# A minibinder against a 3-hydroxyacyl-CoA dehydrogenase family protein

A glutamate stood out at this binding site, a charged side chain following a run of hydrophobic residues on a β-strand. It belonged to the target, a 3-hydroxyacyl-CoA dehydrogenase family protein from Eubacteriales, possibly represented here by a single domain. All structures and binding outcomes were computed, with none measured in the laboratory.

Target sequence: MQKIVVIGGGTMGLDIAQVFAKKSFDVVVRDIKDELIQASRARLVKGLDKLVAKGKMDEAKKADILAHITFTTDLQEAADADLVIEAATENPTIKKGIFTDL

Starting binder sequence: SQLWILIFMEFGPGMPRRPENAIYTLRPYRLDKETGRLIPVERLTPVELRLLKMLLSLLLDIRRESEDPRIIGMAEGFIREARRKIRELSN

Backbone model:
């Protein structure tokens, strides 16, 4: 098992992605819009920068985590994943929409 | 077949948004790649069981390592659901 796809780049999705990336899985975070993806990436980098500034993480570990996480809007990235975690929203109706896009 | 795990947390109308008031859902599905449909898993294969146990282990790590009571509470909710599904779908 090597590739994990997390659907949804909110707080829960990013936490899951980081935990998997720290264990050296290749992680793809997918969301529906480029704007959401850019915000999710920026929030991840900012959070990691804070940990480095506080001495809780070094630059090498930050780089390793970031190297394992890819951000995309392309749901076809889920097609070859070993595990897909659907964490996009609290609302089941929206999760049905994600299902039909496959 | 590909294992999908849908996770989400819900609050009823008017409920305070605290971890103890949430309904936690964790549902394993298999993706039918020809139809695009997610089929509920009724019994886990050995590989799928290992994947679900790996997710449980990660939730346990999150609970142990987090200092945020909101995240701890969410992790506890999903830990209970993961354990329940492992019990239910392994027999």
């Amino acid at each position: 098992m090597q590739k994990i796809v997390v659907i949804g780049g909110g707080t829960m999705g990013l936490d899951i992605a980081q935990v998997f990336a720290k264990k050296s899985f290749d992680v793809v975070v997918r969301d529906i819009k480029d704007e959401l993806i850019q915000a999710s990436r920026a929030r991840l980098v900012k959070g990691l920068d804070k940990l480095v500034a506080k001495g809780k993480m070094d630059e090498a570990k930050k780089a390793d985590i970031l190297a394992h996480i890819t951000f995309t809007t392309d749901l076809q990235e889920a097609a070859d994943a070993d595990l897909v975690i659907e964490a996009a929203t609290e609302n089941p109706t929206i999760k049905k929409g994600i299902f039909t896009d496959l | 077949s590909q294992l999908w795990i849908l996770i989400f947390m819900e609050f009823g109308p008017g409920m305070p948004r605290r971890p103890e008031n949430a309904i936690y859902t964790l549902r394993p599905y298999r993706l039918d790649k020809e139809t695009g449909r997610l089929i509920p898993v009724e019994r886990l294969t050995p590989v799928e069981l290992r994947l679900l146990k790996m997710l449980l282990s990660l939730l346990l790590d999150i609970r142990r390592e987090s200092e945020d009571p909101r995240i701890i509470g969410m992790a506890e909710g999903f830990i209970r659901e993961a354990r329940r599904k492992i019990r239910e779908l392994s027999n």

That glutamate was E86. The 91-residue binder paired its first strand with the target backbone at V84 and E86, while its helices lay against target residues including M12, V19 and F20. Each variant was made from the parent sequence, meaning the best design up to that point, and compared with it. Edited positions always belong to the binder.

## The paired strand and the neighboring helices

The first variant combined Q to K at position 2 with F to N at position 11, both in loops. Binder Q2 had hydrogen-bonded to the target backbone at A78 and A81, while F11 had no lasting contact. Computed binding went down, and the parent sequence was kept. K2 bonded to the backbone of target D80 and A81 and rested against D80. This altered grip may have been less favorable, but the two edits were not separated.

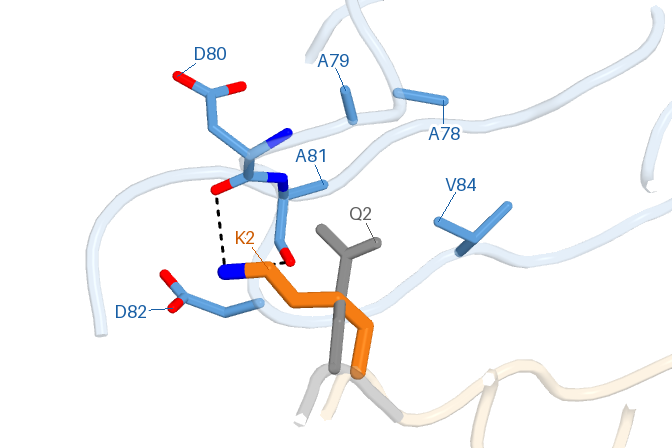
Q to K at position 2 near target A78, D80 and A81, with the old side chain gray, the new one orange and target residues blue. Here and below, any dashes link polar atoms that lie close in one sampled model; some don't hold up in repeat predictions, and the text doesn't count them.

Next came Q to I at position 2, W to A at position 4 and I to E at position 7. Along the strand following Q2, binder W4 had packed against target I7, V84 and L102, and binder I7 against target M12, I85 and A87. This variant was a poorer predicted binder and was dropped. The pose shifted, the new side chains only grazed the target, and binder L3 and I5 lost their backbone bonds to target V84. Stripping away hydrophobic bulk while adding a charge probably loosened the strand pairing.

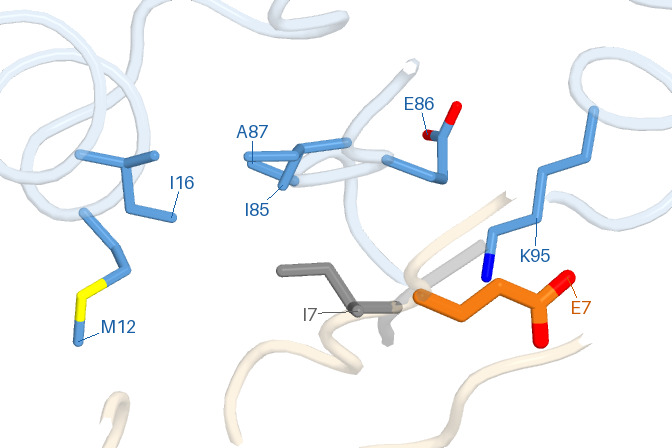
I to E at position 7, with target M12, I85, E86 and A87.

Another variant carried I to M at position 7, E to W at position 10 and F to I at position 11. Of the old residues, only I7 had steadily touched the target. The prediction was essentially level, so the parent sequence stayed. M7 contacted target I85 and bonded to the backbone of E86 and A88, while W10 lay against target E90. Methionine seemed an acceptable hydrophobic substitute, but the added contacts brought no net benefit.

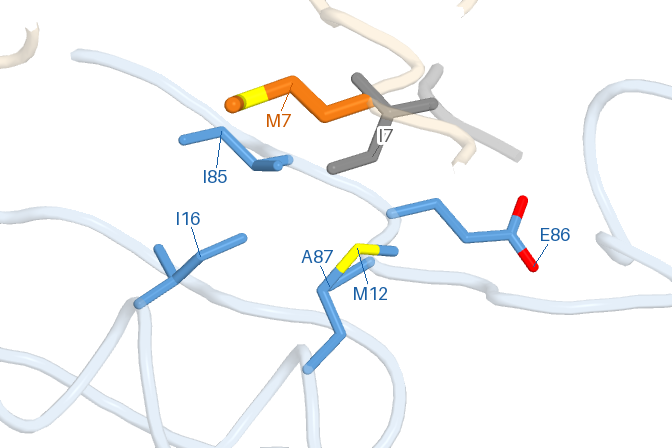
I to M at position 7, beside target M12, I85 and E86.

F to W at position 11 was then joined by two edits in the first helix, M to R at position 54 and L to F at position 58. M54 had touched target M1 and F25, and L58 had covered target V19, F20 and K23. Computed binding hardly moved, and the edits were left behind. R54 still reached target M1, F58 still met V19 and F20, and W11 found no steady partner. Enough of the helix packing apparently survived.

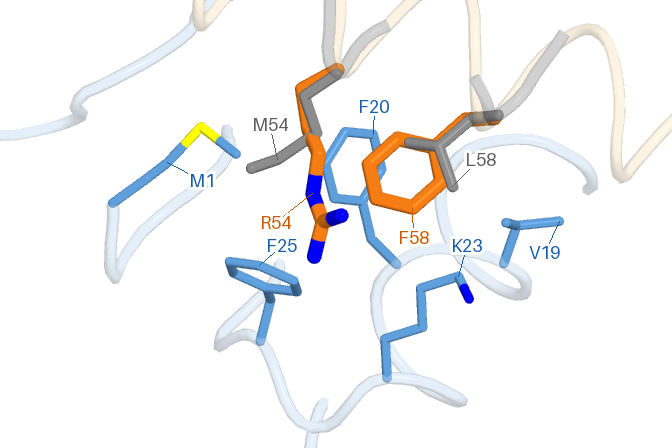
L to F at position 58 and M to R at position 54, with target M1, V19, F20 and F25.

The following variant paired F to R at position 8, on the first strand, with D to E at position 61, on the first helix. F8 had leaned on target E90, P92 and K95, and D61 had formed a salt bridge with target K23. It came out ahead in the prediction and became the parent sequence. R8 only brushed target E86 and A88, as E61 did V19 and K23. Both new charges were near opposite charges, but such light contacts did not explain the gain.

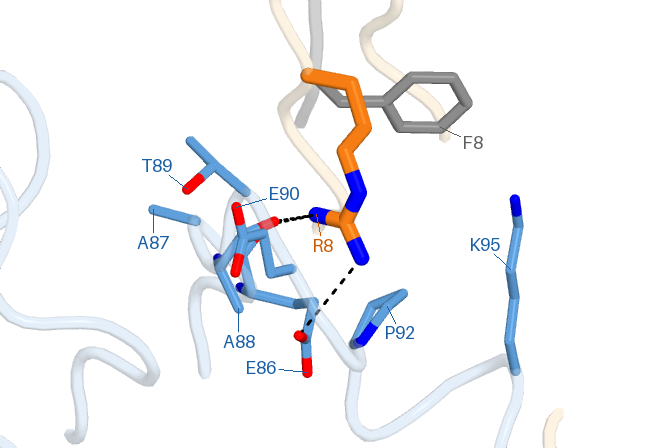
F to R at position 8, among target E86, A88, E90, P92 and K95.

On that background came L to R at position 6, G to P at position 12 and R to Y at position 70. Strand residue L6 had packed against target E86 and I94; loop residue G12 and second-helix residue R70 had no stable contacts. The combination was predicted to strengthen binding and was carried forward. R6 formed a salt bridge with target E86, binder L3 gained a backbone bond to target D82, and binder E61 engaged target V19 and K22. Charge pairing, a loop stiffened by proline or an indirect effect of tyrosine could have contributed, and none could be singled out.

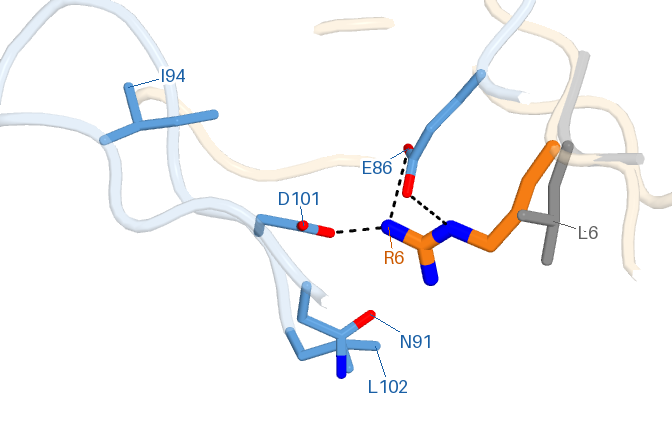
L to R at position 6, with target E86, I94 and L102.

The next edits were W to K at position 4, R to I at position 37 and I to V at position 71. W4 had sat against target I7, A78 and V84. R37, on the third strand, had skimmed target F99, and I71, on the second helix, had rested on target T11. Computed binding fell sharply, and the variant was discarded. K4 touched target V84 and formed a salt bridge with E86, but the pose shifted, binder R8 lost its own bridge to E86, and binder L3 let go of target D82. Losing the large aromatic ring was the likeliest cause, consistent with the earlier alanine variant, although neither isolated position 4.

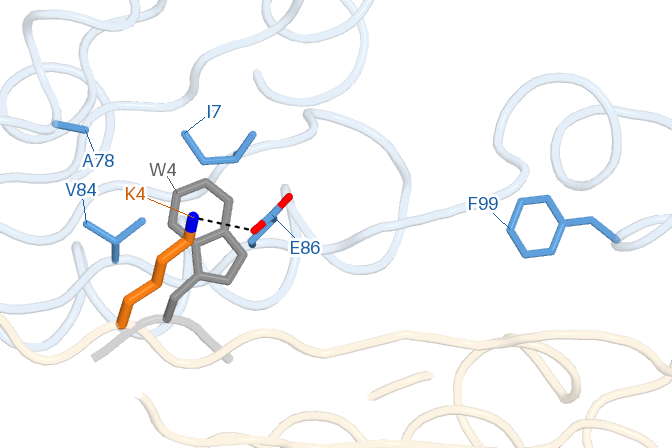
W to K at position 4, facing target I7, A78, V84 and E86.

I to L at position 7 was tested alone. The isoleucine had contacted target I85 and A87 and bonded to the E86 backbone. The edit was expected neither to help nor to hurt, and was not kept. Leucine preserved the backbone bond and the I85 contact, suggesting that side-chain branching mattered little here.

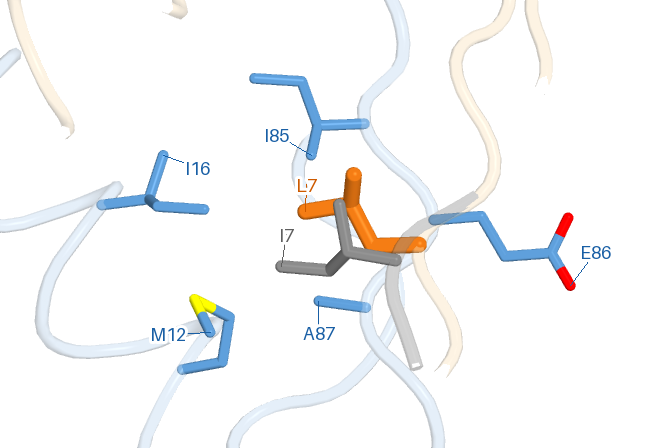
I to L at position 7, next to target I85, E86 and A87.

## The helical face and the flanking strands

V to E at position 47 changed a first-helix residue that had no persistent target contact. Predicted binding stayed about the same, and valine remained. E47 came only lightly against target Q2, probably too far out on the rim to matter.

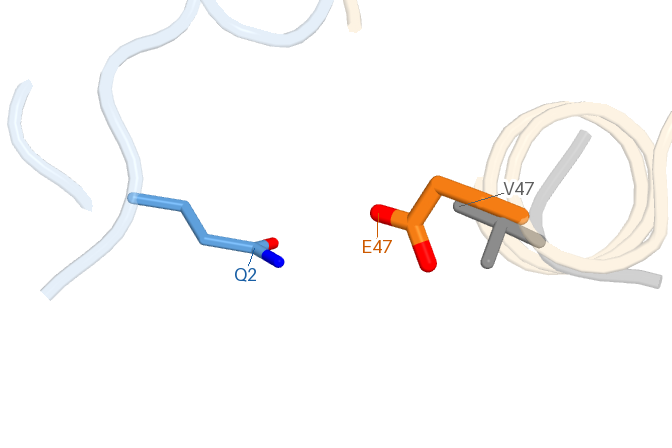
V to E at position 47, near target Q2.

R to G at position 6 was combined with I to V at position 71. R6 had been salt-bridged to target E86, and I71 had packed on target T11. The variant drew level in the prediction and was not adopted. Both new residues made only glancing contacts, and binder R8 also lost its bridge to E86. These salt bridges therefore appeared dispensable, and V71 looked an unlikely cause of the earlier sharp fall.

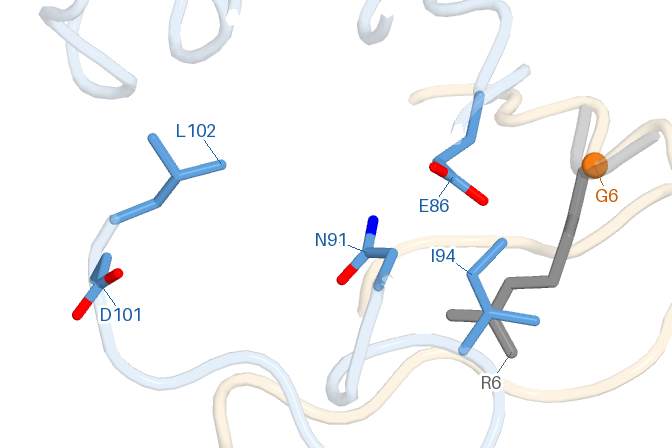
R to G at position 6, with target E86 and I94.

Then came R to K at position 37 and I to T at position 62. R37 had grazed target F99, while I62, on the first helix, had nestled against target D15, I16 and V19. Computed binding held steady, leaving the parent sequence in place. K37 had no regular partner and T62 kept only V19. New packing elsewhere, including binder I7 on target M12 and binder L55 on target F20, may have compensated.

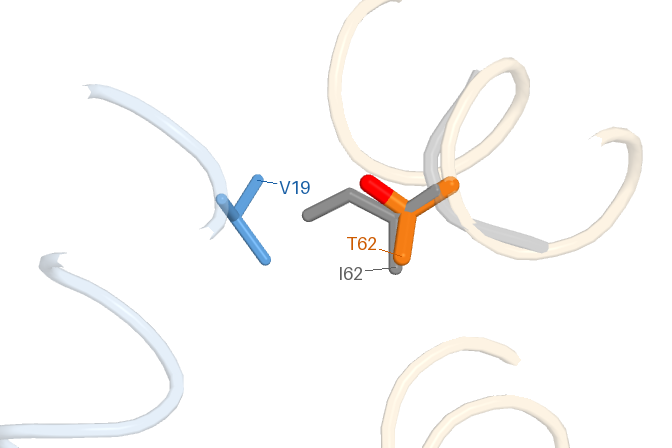
I to T at position 62 beside target V19, with the old binder laid onto the new pose.

G to P at position 36 altered a third-strand residue that had just reached target F99. The variant was a comparable predicted binder, and glycine stayed. Proline packed against target L102, but binder R8 sat near the like charge of target K95 and binder L3 lost its bond to target D82. These effects may have cancelled.

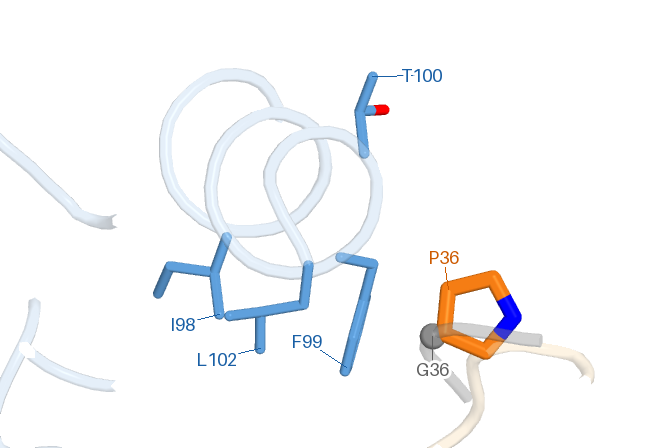
G to P at position 36, near target F99 and L102.

L to S at position 58 replaced a first-helix side chain that had lain on target I16, V19 and F20. Computed binding went up, and serine entered the parent sequence. S58 still touched V19 and F20, while binder L55 now reached target I16 and binder S57 hydrogen-bonded to target K23. Serine was an unusual match for a hydrophobic patch, but its small size may have let its neighbors settle against the target. Size was probably not the whole explanation, since the earlier variant with phenylalanine here had shown no penalty.

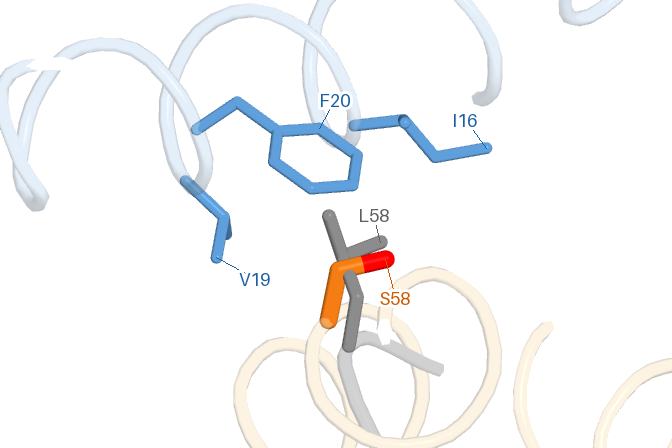
L to S at position 58, against target I16, V19 and F20.

## The strand center and the loop between the helices

I to L at position 7 was tried in this new background, where isoleucine had touched target A87 and bonded to the E86 backbone. The prediction again showed little difference, and isoleucine was retained. Leucine added contact with target I85 while binder F78 lost target M12, possibly an even trade.

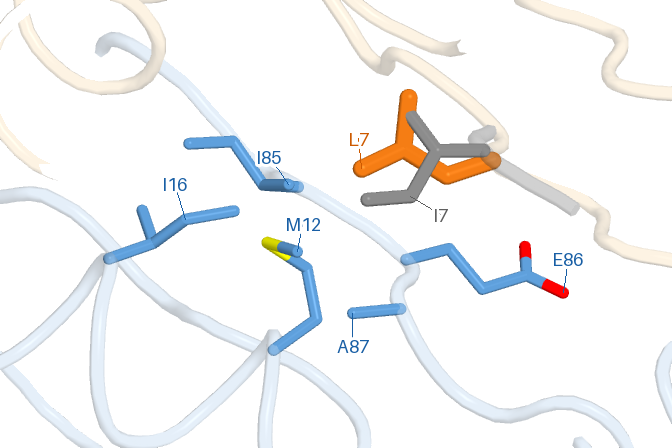
I to L at position 7, with target M12, I85, E86 and A87.

R to D at position 37 accompanied E to L at position 67. R37 had brushed target T100, and loop residue E67 had formed salt bridges with target K54 and K56. The pair was predicted to leave binding about where it was, and was set aside. D37 made no steady contact, while L67 packed against target L51 and K54. Hydrophobic contact may have stood in for the charge pairing.

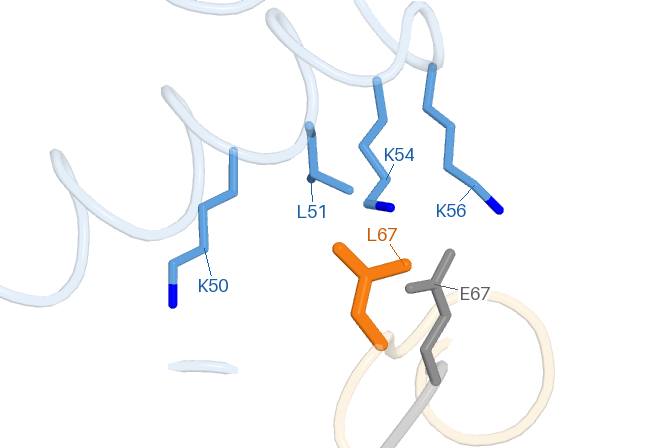
E to L at position 67, near target L51, K54 and K56.

R to K at position 6 exchanged one positive side chain for another. Arginine had formed a salt bridge with target E86 and a hydrogen bond to the backbone of target L102. The variant came out neither ahead nor behind in the prediction, so arginine stayed. The pose shifted, K6 merely packed on E86, and binder R8 lost its bridge. As with glycine, the charge pairs at E86 seemed optional.

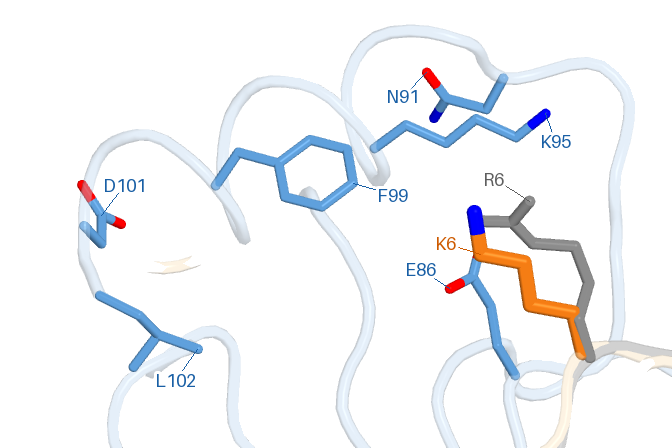
R to K at position 6, with target E86, F99 and L102.

A further variant carried L to M at position 38, S to L at position 57 and E to Y at position 67. L38, on the third strand, had touched target L102, S57 had bonded to target K23, and E67 had paired with target K54 and K56. Computed binding was much the same, and the edits were not kept. M38 and L57 had no lasting contacts, and Y67 only skimmed the lysines. The contacts did not explain why these losses cost so little.

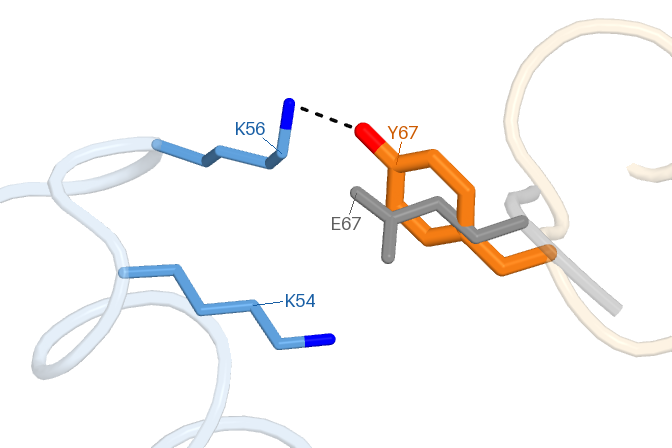
E to Y at position 67, beside target K54 and K56.

## The interface as a whole

The best design was the variant that introduced S58, a far better predicted binder than the start. It also carried R6, R8, P12, E61 and Y70.

Its sequence: SQLWIRIRMEFPPGMPRRPENAIYTLRPYRLDKETGRLIPVERLTPVELRLLKMLLSSLLEIRRESEDPYIIGMAEGFIREARRKIRELSN

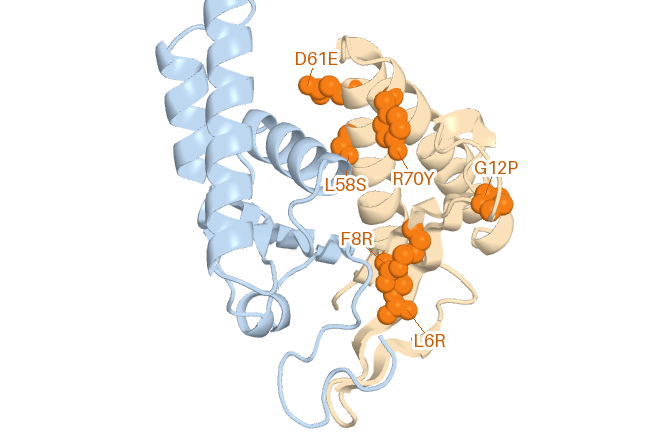
The whole final complex, with the target pale blue, the binder pale orange and side chains that differ from the start as orange spheres.

The predictions favored a binder strand whose positions 3, 5 and 7 paired with the target backbone at D82, V84 and E86. They pointed to a large aromatic side chain at position 4 and a hydrophobic one at position 7, where I, L and M all served. Glutamine at position 2 held the target backbone at A78 and A81. Arginines at positions 6 and 8 complemented target E86, although their salt bridges could be lost without a clear predicted cost.

On the helical face, the predictions favored a small serine at position 58, with hydrophobic residues at positions 54, 55, 59 and 62 covering target I16, V19, F20 and F25. Glutamate at position 61 met target K22 and K23, and hydrophobic positions 71, 74 and 78 covered target T11 and M12. Positions 36, 47 and 67 tolerated the changes tried. The edits to avoid, judging from combined variants, were a small or charged residue at position 4, an acidic one at position 7 and, less certainly, replacement of the glutamine at position 2.